# Side-chain chemistry at a nanobody interface with CbpM

A helical surface that mixes carboxylates with aromatic and aliphatic side chains poses a chemical problem: a binder must cover the nonpolar groups without stripping charged ones of water and leaving them unpaired. The target here, the chaperone modulatory protein CbpM from Alphaproteobacteria, presents such a surface to a nanobody. All structures and binding outcomes described below are computed by a model, and none has been measured.

Target sequence: MAAITHVFTIARVAELLGEDEDWLREISVEMEPEDGIISVYSIGDDYTPAFTDFGIDNLRQLVDIYKEDAKQLAAAPDKTKQRP

Starting nanobody: QVQLVESGGGLVQPGGSLRLSCAASGFSSSTFSRSALGWFRQAPGQGLEAVAAIGPGPGNTYYADSVKGRFTISRDNSKNTLYLQMNSLRAEDTAVYYCAARVRNPRNLGYYTEYWGQGTLVTVSS

In silico complex, binder last:
Amino acid sequence: MAAITHVFTIARVAELLGEDEDWLREISVEMEPEDGIISVYSIGDDYTPAFTDFGIDNLRQLVDIYKEDAKQLAAAPDKTKQRP
Amino acid sequence: QVQLVESGGGLVQPGGSLRLSCAASGFSSSTFSRSALGWFRQAPGQGLEAVAAIGPGPGNTYYADSVKGRFTISRDNSKNTLYLQMNSLRAEDTAVYYCAARVRNPRNLGYYTEYWGQGTLVTVSS
Repeated sequence: MAAITHVFTIARVAELLGEDEDWLREISVEMEPEDGIISVYSIGDDYTPAFTDFGIDNLRQLVDIYKEDAKQLAAAPDKTKQRP
Repeated sequence: QVQLVESGGGLVQPGGSLRLSCAASGFSSSTFSRSALGWFRQAPGQGLEAVAAIGPGPGNTYYADSVKGRFTISRDNSKNTLYLQMNSLRAEDTAVYYCAARVRNPRNLGYYTEYWGQGTLVTVSS
């Protein structure tokens, strides 16, 4: 396992990606630690998701996939297909 | 069980306005907010036409050229509801309007399912 030298909180990642933090929090629930997400615990049992550089890359890919779906819906009314 | 139900259709005069709603149920907590949503319409004797689509996040909206500037798609993720505000309506906007959702499988992002409502009739006539 490569050494982790820094992580970015979800608030910082939202700023970096120009995305809504609450939405990023919702999609990041799907990520596992091997995808580069880490829980950072704070006072009073509060925690926040944090991301390695790898985690940010993976989160950006998820964002891109979900956003592309709207474009494809708008392009053509098609069907109950699943896509690879 | 996912279900989409449209409402707000009816008879309206040319130049009038109408607001369609699409209520979604059976979605898991974050599924609606991740999903792409759209309005489609089918006029008598015509094929299905995409009217507008909206994805997650700001500025992710798309419109057919025939409705740009007149129709506005929006969503309220807290209410699991999609909207279509239709202004300056014309006779050619007469159609059955359907809402749809494209839902990705988070465990296998190559796959998605599309869900469709039953439709709501909009008639624009004098």

Residues are numbered sequentially along each chain, without an antibody numbering scheme. Each design is made from and compared with the current lead, initially the starting nanobody. Mutations are always in the binder, and the residues it contacts belong to the target.

(1) A36V enlarges a CDR1 alanine lying against target Asp69 and Ala70, while Y62L replaces a CDR2 tyrosine touching Ala70, Lys71 and Ala74. The predicted effect is negative. Val36 additionally reaches Leu73, but Leu62 loses Ala74. Either crowding at position 36 or loss of the aromatic ring could be responsible.

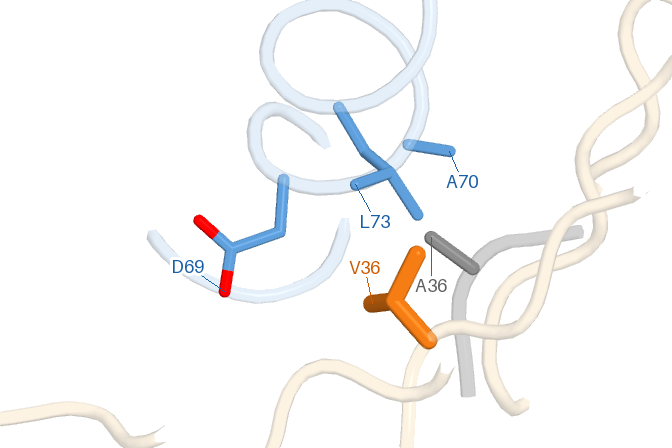
A36V beside target Asp69, Ala70 and Leu73, with the old side chain gray, the new one orange and the target residues blue. Here and below, any dashes link polar atoms that lie close in one sampled model; the discussion ignores those that don't recur across predictions.

(2) Y62W changes the same tyrosine over Ala70, Lys71 and Ala74, and E114R reverses the charge of a CDR3 residue that grazes Leu73. This design is a poorer predicted binder. Arg114 rests on Leu73 and hydrogen-bonds to the Ala76 backbone, but Trp62 keeps only Ala74, a loss that may outweigh those gains.

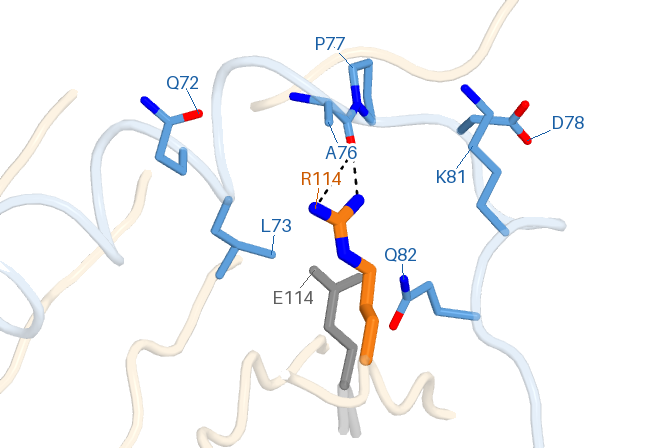
E114R with target Leu73, Ala76 and Asp78.

(3) N60M alters a CDR2 contact with target Lys67, and P106V a CDR3 contact with Glu30. Predicted binding is essentially unchanged, and the current lead stays. Both contacts persist and Met60 also reaches Trp23, so added nonpolar contact does not necessarily help.

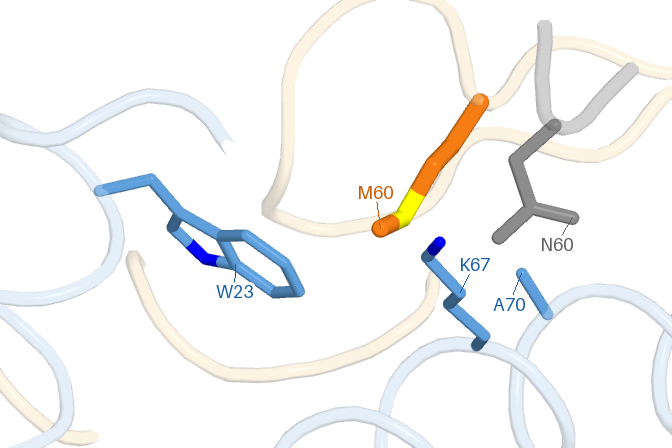
N60M with target Trp23, Lys67 and Ala70.

(4) P56S replaces a CDR2 proline that sits against target Trp23 and Tyr66. The design is expected to be a stronger binder and becomes the current lead. Ser56 hydrogen-bonds to Trp23, which binder Pro58 now touches too. The hydroxyl plausibly gives the indole NH a partner, and removing the proline may let the loop settle.

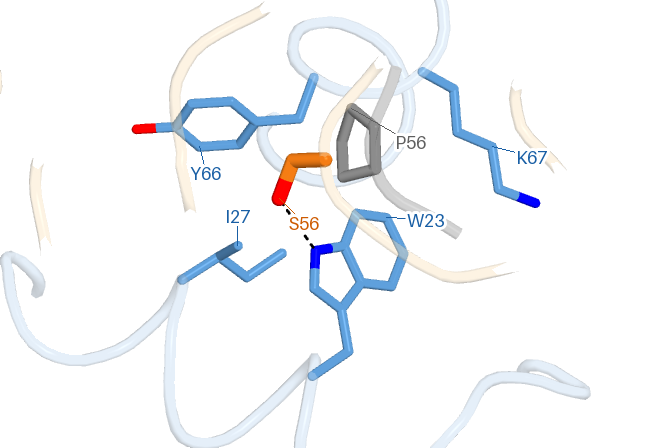
P56S with target Trp23, Ile27 and Tyr66.

(5) A36Y puts an aromatic ring where alanine meets target Asp69 and Ala70. By the model, this design is far less likely to bind. No reliable binding geometry emerges, so new contacts cannot be assigned. The space against the helix is probably too tight for tyrosine, a reading compatible with the earlier valine result.

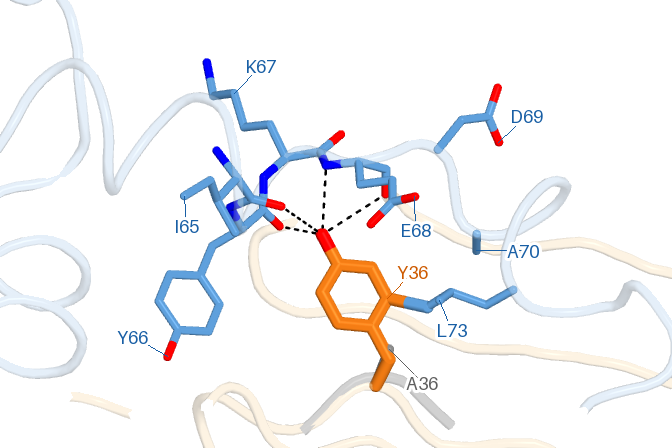
A36Y with target Asp69, Ala70 and Leu73.

(6) G57A adds a methyl group to a CDR2 glycine in marginal contact with target Trp23. The predicted effect is positive, and the mutation is carried forward. Ala57 now lies against the indole and may also stiffen the loop. Elsewhere, binder Arg104 gains a hydrogen bond to Gln72, although Arg102 loses its salt bridge to Asp69 and Ser33 its hydrogen bond to Glu26.

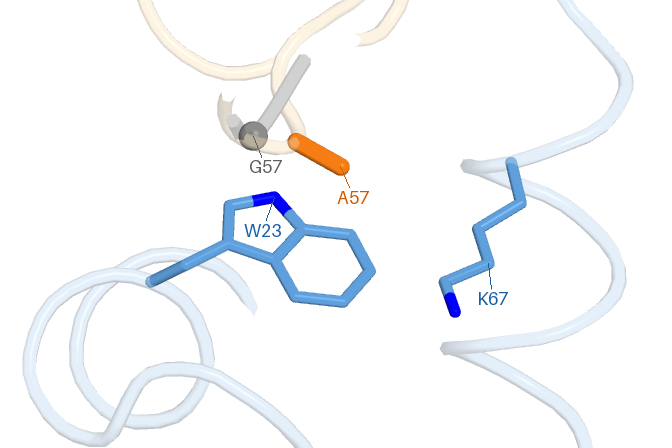
G57A with target Trp23 and Lys67.

(7) P106A removes the proline ring next to target Glu30. The predicted effect is neutral, and the mutation is not kept. Alanine preserves the contact, as valine did, suggesting that the ring is dispensable.

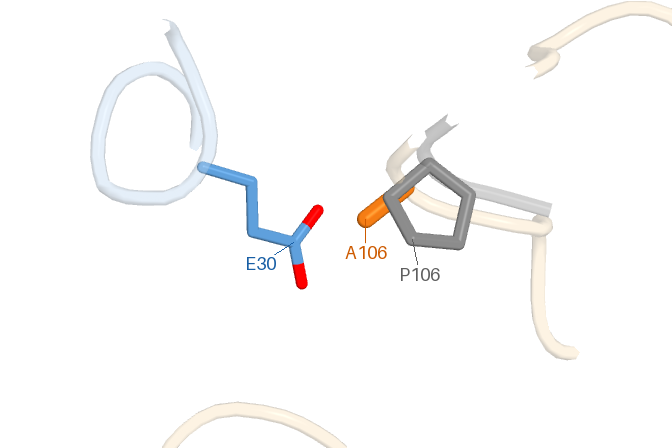
P106A with target Glu30.

(8) S30I and R34S both alter CDR1. Ser30 only brushes target Glu26 and Val29, whereas Arg34 lies along Glu26, Ile27 and Tyr66 and forms a salt bridge with Glu30. The result is a poorer predicted binder. Ile30 makes contact with Val29, but Ser34 retains only Tyr66. Loss of the arginine's reach and charge is the likelier cause, though the pair does not isolate it.

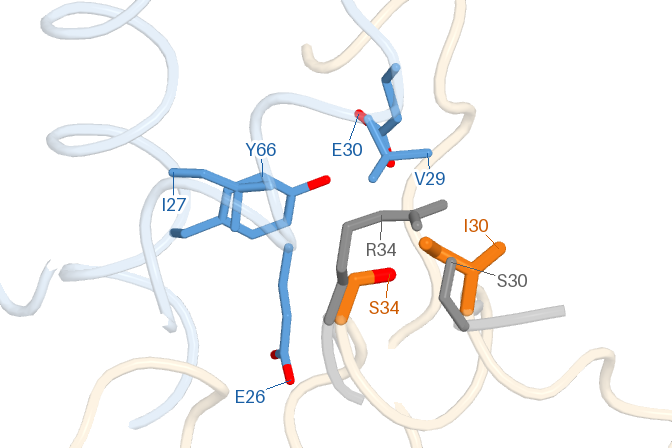
R34S and S30I with target Glu26, Val29, Glu30 and Tyr66.

(9) N60D changes an asparagine now hydrogen-bonded to the target's Lys67 backbone. E114Y replaces a glutamate that touches Leu73 and hydrogen-bonds to the Asp78 backbone. The design is more likely to bind, by the model, and both mutations enter the current lead. Asp60 touches Ala70 and hydrogen-bonds to its backbone, while Tyr114 is joined on Leu73 by binder Ala36 and Ala53. Binder Arg104 gives up its salt bridge to Asp69. Better burial of Leu73 may explain the gain, but neither mutation can be credited alone.

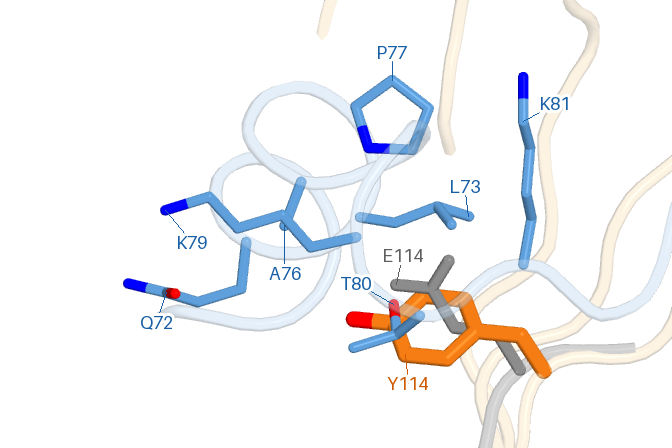
E114Y with target Gln72, Leu73 and Pro77.

(10) R104W replaces a CDR3 arginine that, in the current lead, touches target Tyr66 and pairs with Glu30. A weaker binder is expected. Trp104 covers Leu62, Ile65 and Tyr66, but this nonpolar contact apparently cannot compensate for the lost salt bridge.

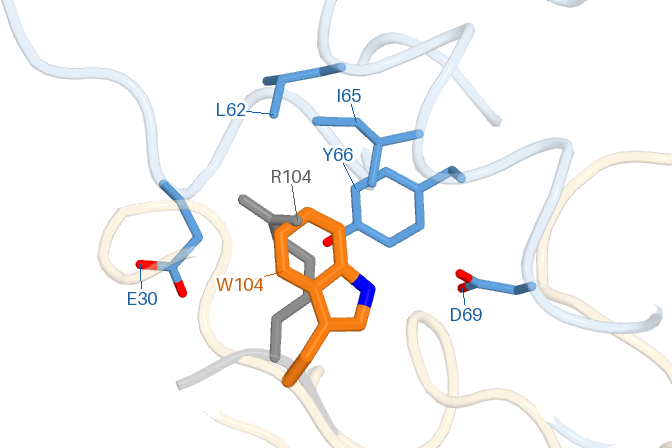
R104W with target Glu30, Leu62, Ile65 and Tyr66.

(11) L37F enlarges a CDR1 residue that scarcely reaches target Leu73. Predicted binding stays about level, so leucine is retained. Phe37 is just as peripheral, which probably explains the lack of effect.

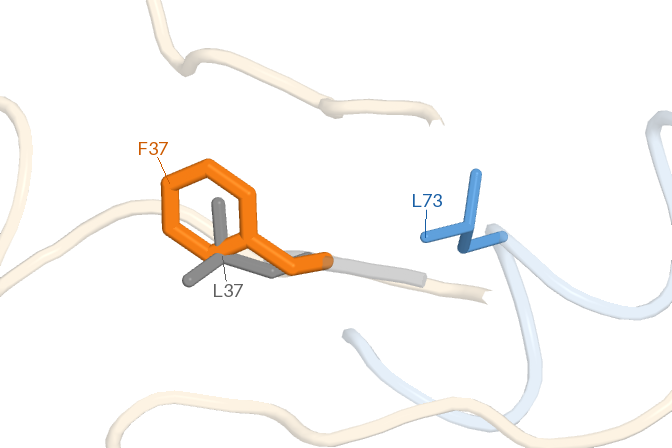
L37F with target Leu73.

(12) S56F replaces the serine hydrogen-bonded to target Trp23, and Y112F removes a hydroxyl from a CDR3 residue at the fringe of Ile65 and Asp69. The predicted effect is strongly negative. Phe112 meets Ile65, while Phe56 touches Trp23 and Tyr66 without the hydrogen bond. Binder Arg34 also loses its hydrogen bond to Tyr66. Since serine also outperformed proline, position 56 probably suits a small polar residue, although Y112F may contribute.

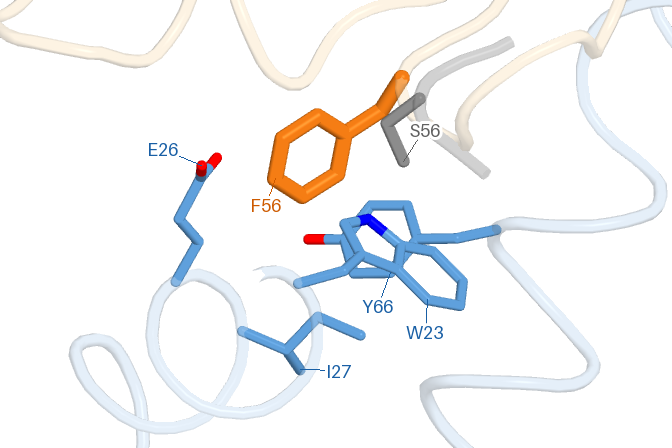
S56F with target Trp23, Glu26, Ile27 and Tyr66.

(13) R104Y exchanges the arginine contacting target Glu30 and Tyr66 for a phenol. This is a poorer predicted binder. Tyr104 lies against Ile65 and Tyr66 but leaves Glu30, and new backbone hydrogen bonds made by binder Asp60 do not rescue the design. As with tryptophan, the missing charge seems to matter.

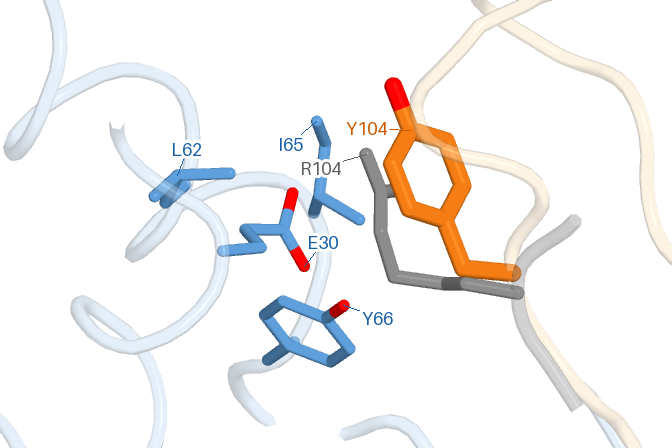
R104Y with target Glu30, Ile65 and Tyr66.

(14) R34Y replaces an arginine that spans target Glu26, Ile27 and Val29, pairs with Glu30 and hydrogen-bonds to Tyr66. By the model, binding becomes less likely. Tyr34 touches only Tyr66, as serine did. This single mutation supports the inference that the position needs a long, flexible, positive side chain.

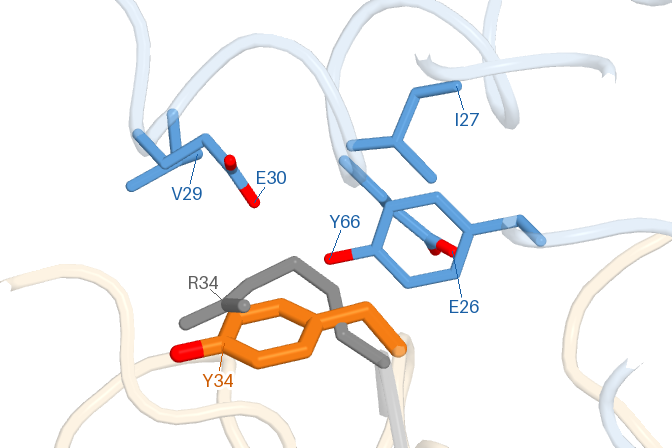
R34Y with target Glu26, Ile27, Val29, Glu30 and Tyr66.

(15) T61I changes a CDR2 threonine that skims target Ala70. No appreciable change is predicted, and the current lead stands. Ile61 remains at the margin, where greater hydrophobicity presumably has little to act on.

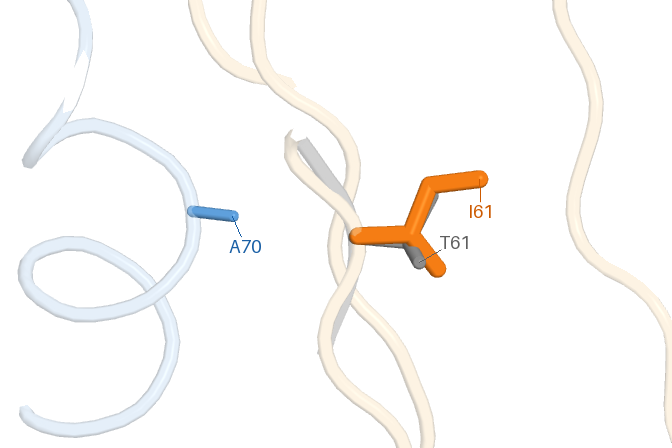
T61I with target Ala70.

(16) Y62H and Y114R replace two tyrosines, the first on target Ala70 and Ala74 and the second on Leu73. The design is expected to be a weaker binder. His62 keeps both contacts and adds Lys71, whereas Arg114 makes only glancing contact with Leu73 and its surroundings. Uncovering the leucine is a plausible cause, but both designs containing Arg114 also change Tyr62, so the effects cannot be separated.

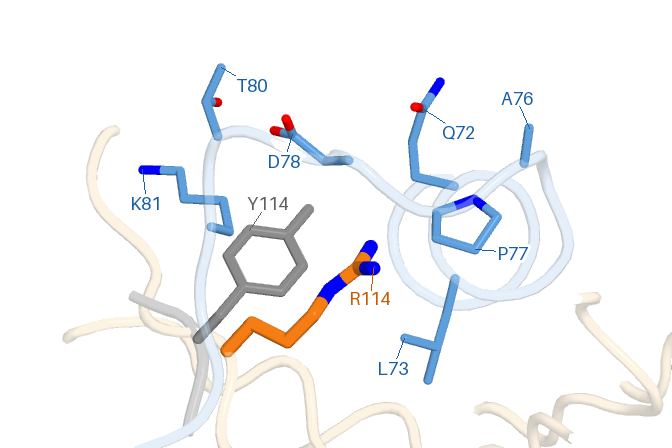
Y114R with target Gln72, Leu73, Pro77, Asp78 and Lys81.

(17) I54V shortens a CDR2 side chain that hardly meets target Ala70. The predicted effect is negligible, and the mutation is not adopted. Val54 is equally marginal, so the deleted methyl group probably adds little to the interface.

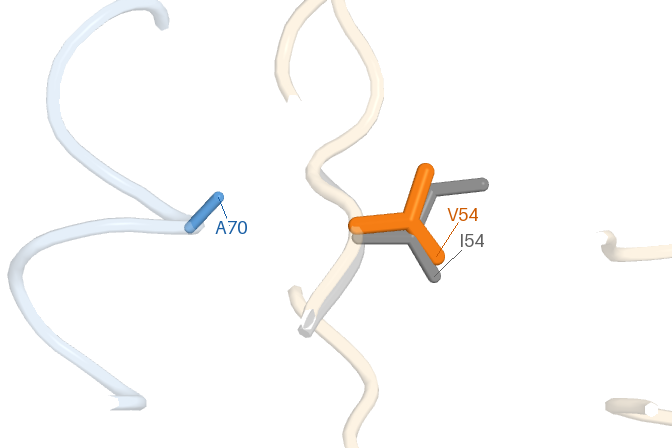
I54V with target Ala70.

The best design overall is design 9, which carries P56S, G57A, N60D and E114Y. It is a far better predicted binder than the starting nanobody, and its interface is modelled with confidence.

Final sequence: QVQLVESGGGLVQPGGSLRLSCAASGFSSSTFSRSALGWFRQAPGQGLEAVAAIGSAPGDTYYADSVKGRFTISRDNSKNTLYLQMNSLRAEDTAVYYCAARVRNPRNLGYYTYYWGQGTLVTVSS

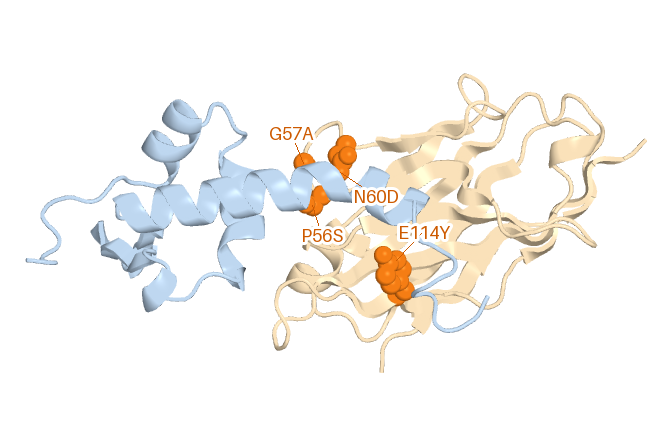
The whole final complex, with the target pale blue, the binder pale orange and the side chains that differ from the start as orange spheres.

For this target, the predictions favor arginines at binder positions 34 and 104, both pairing with target Glu30 and lying against Tyr66. Around target Trp23 they favor compact CDR2 residues: a hydrogen-bonding serine at 56 and an alanine at 57. Along the target helix from Ala70 to Ala74, the preferred binder combination is a small Ala36, Asp60 and tyrosines at 62 and 114, although the evidence for the last three comes only from paired mutations.

The substitutions tried at binder positions 37, 54, 61 and 106 make little predicted difference. The changes to avoid are bulk at 36, probably bulk at 56, and the exchange of either arginine for an aromatic ring, even where that ring finds new nonpolar contacts.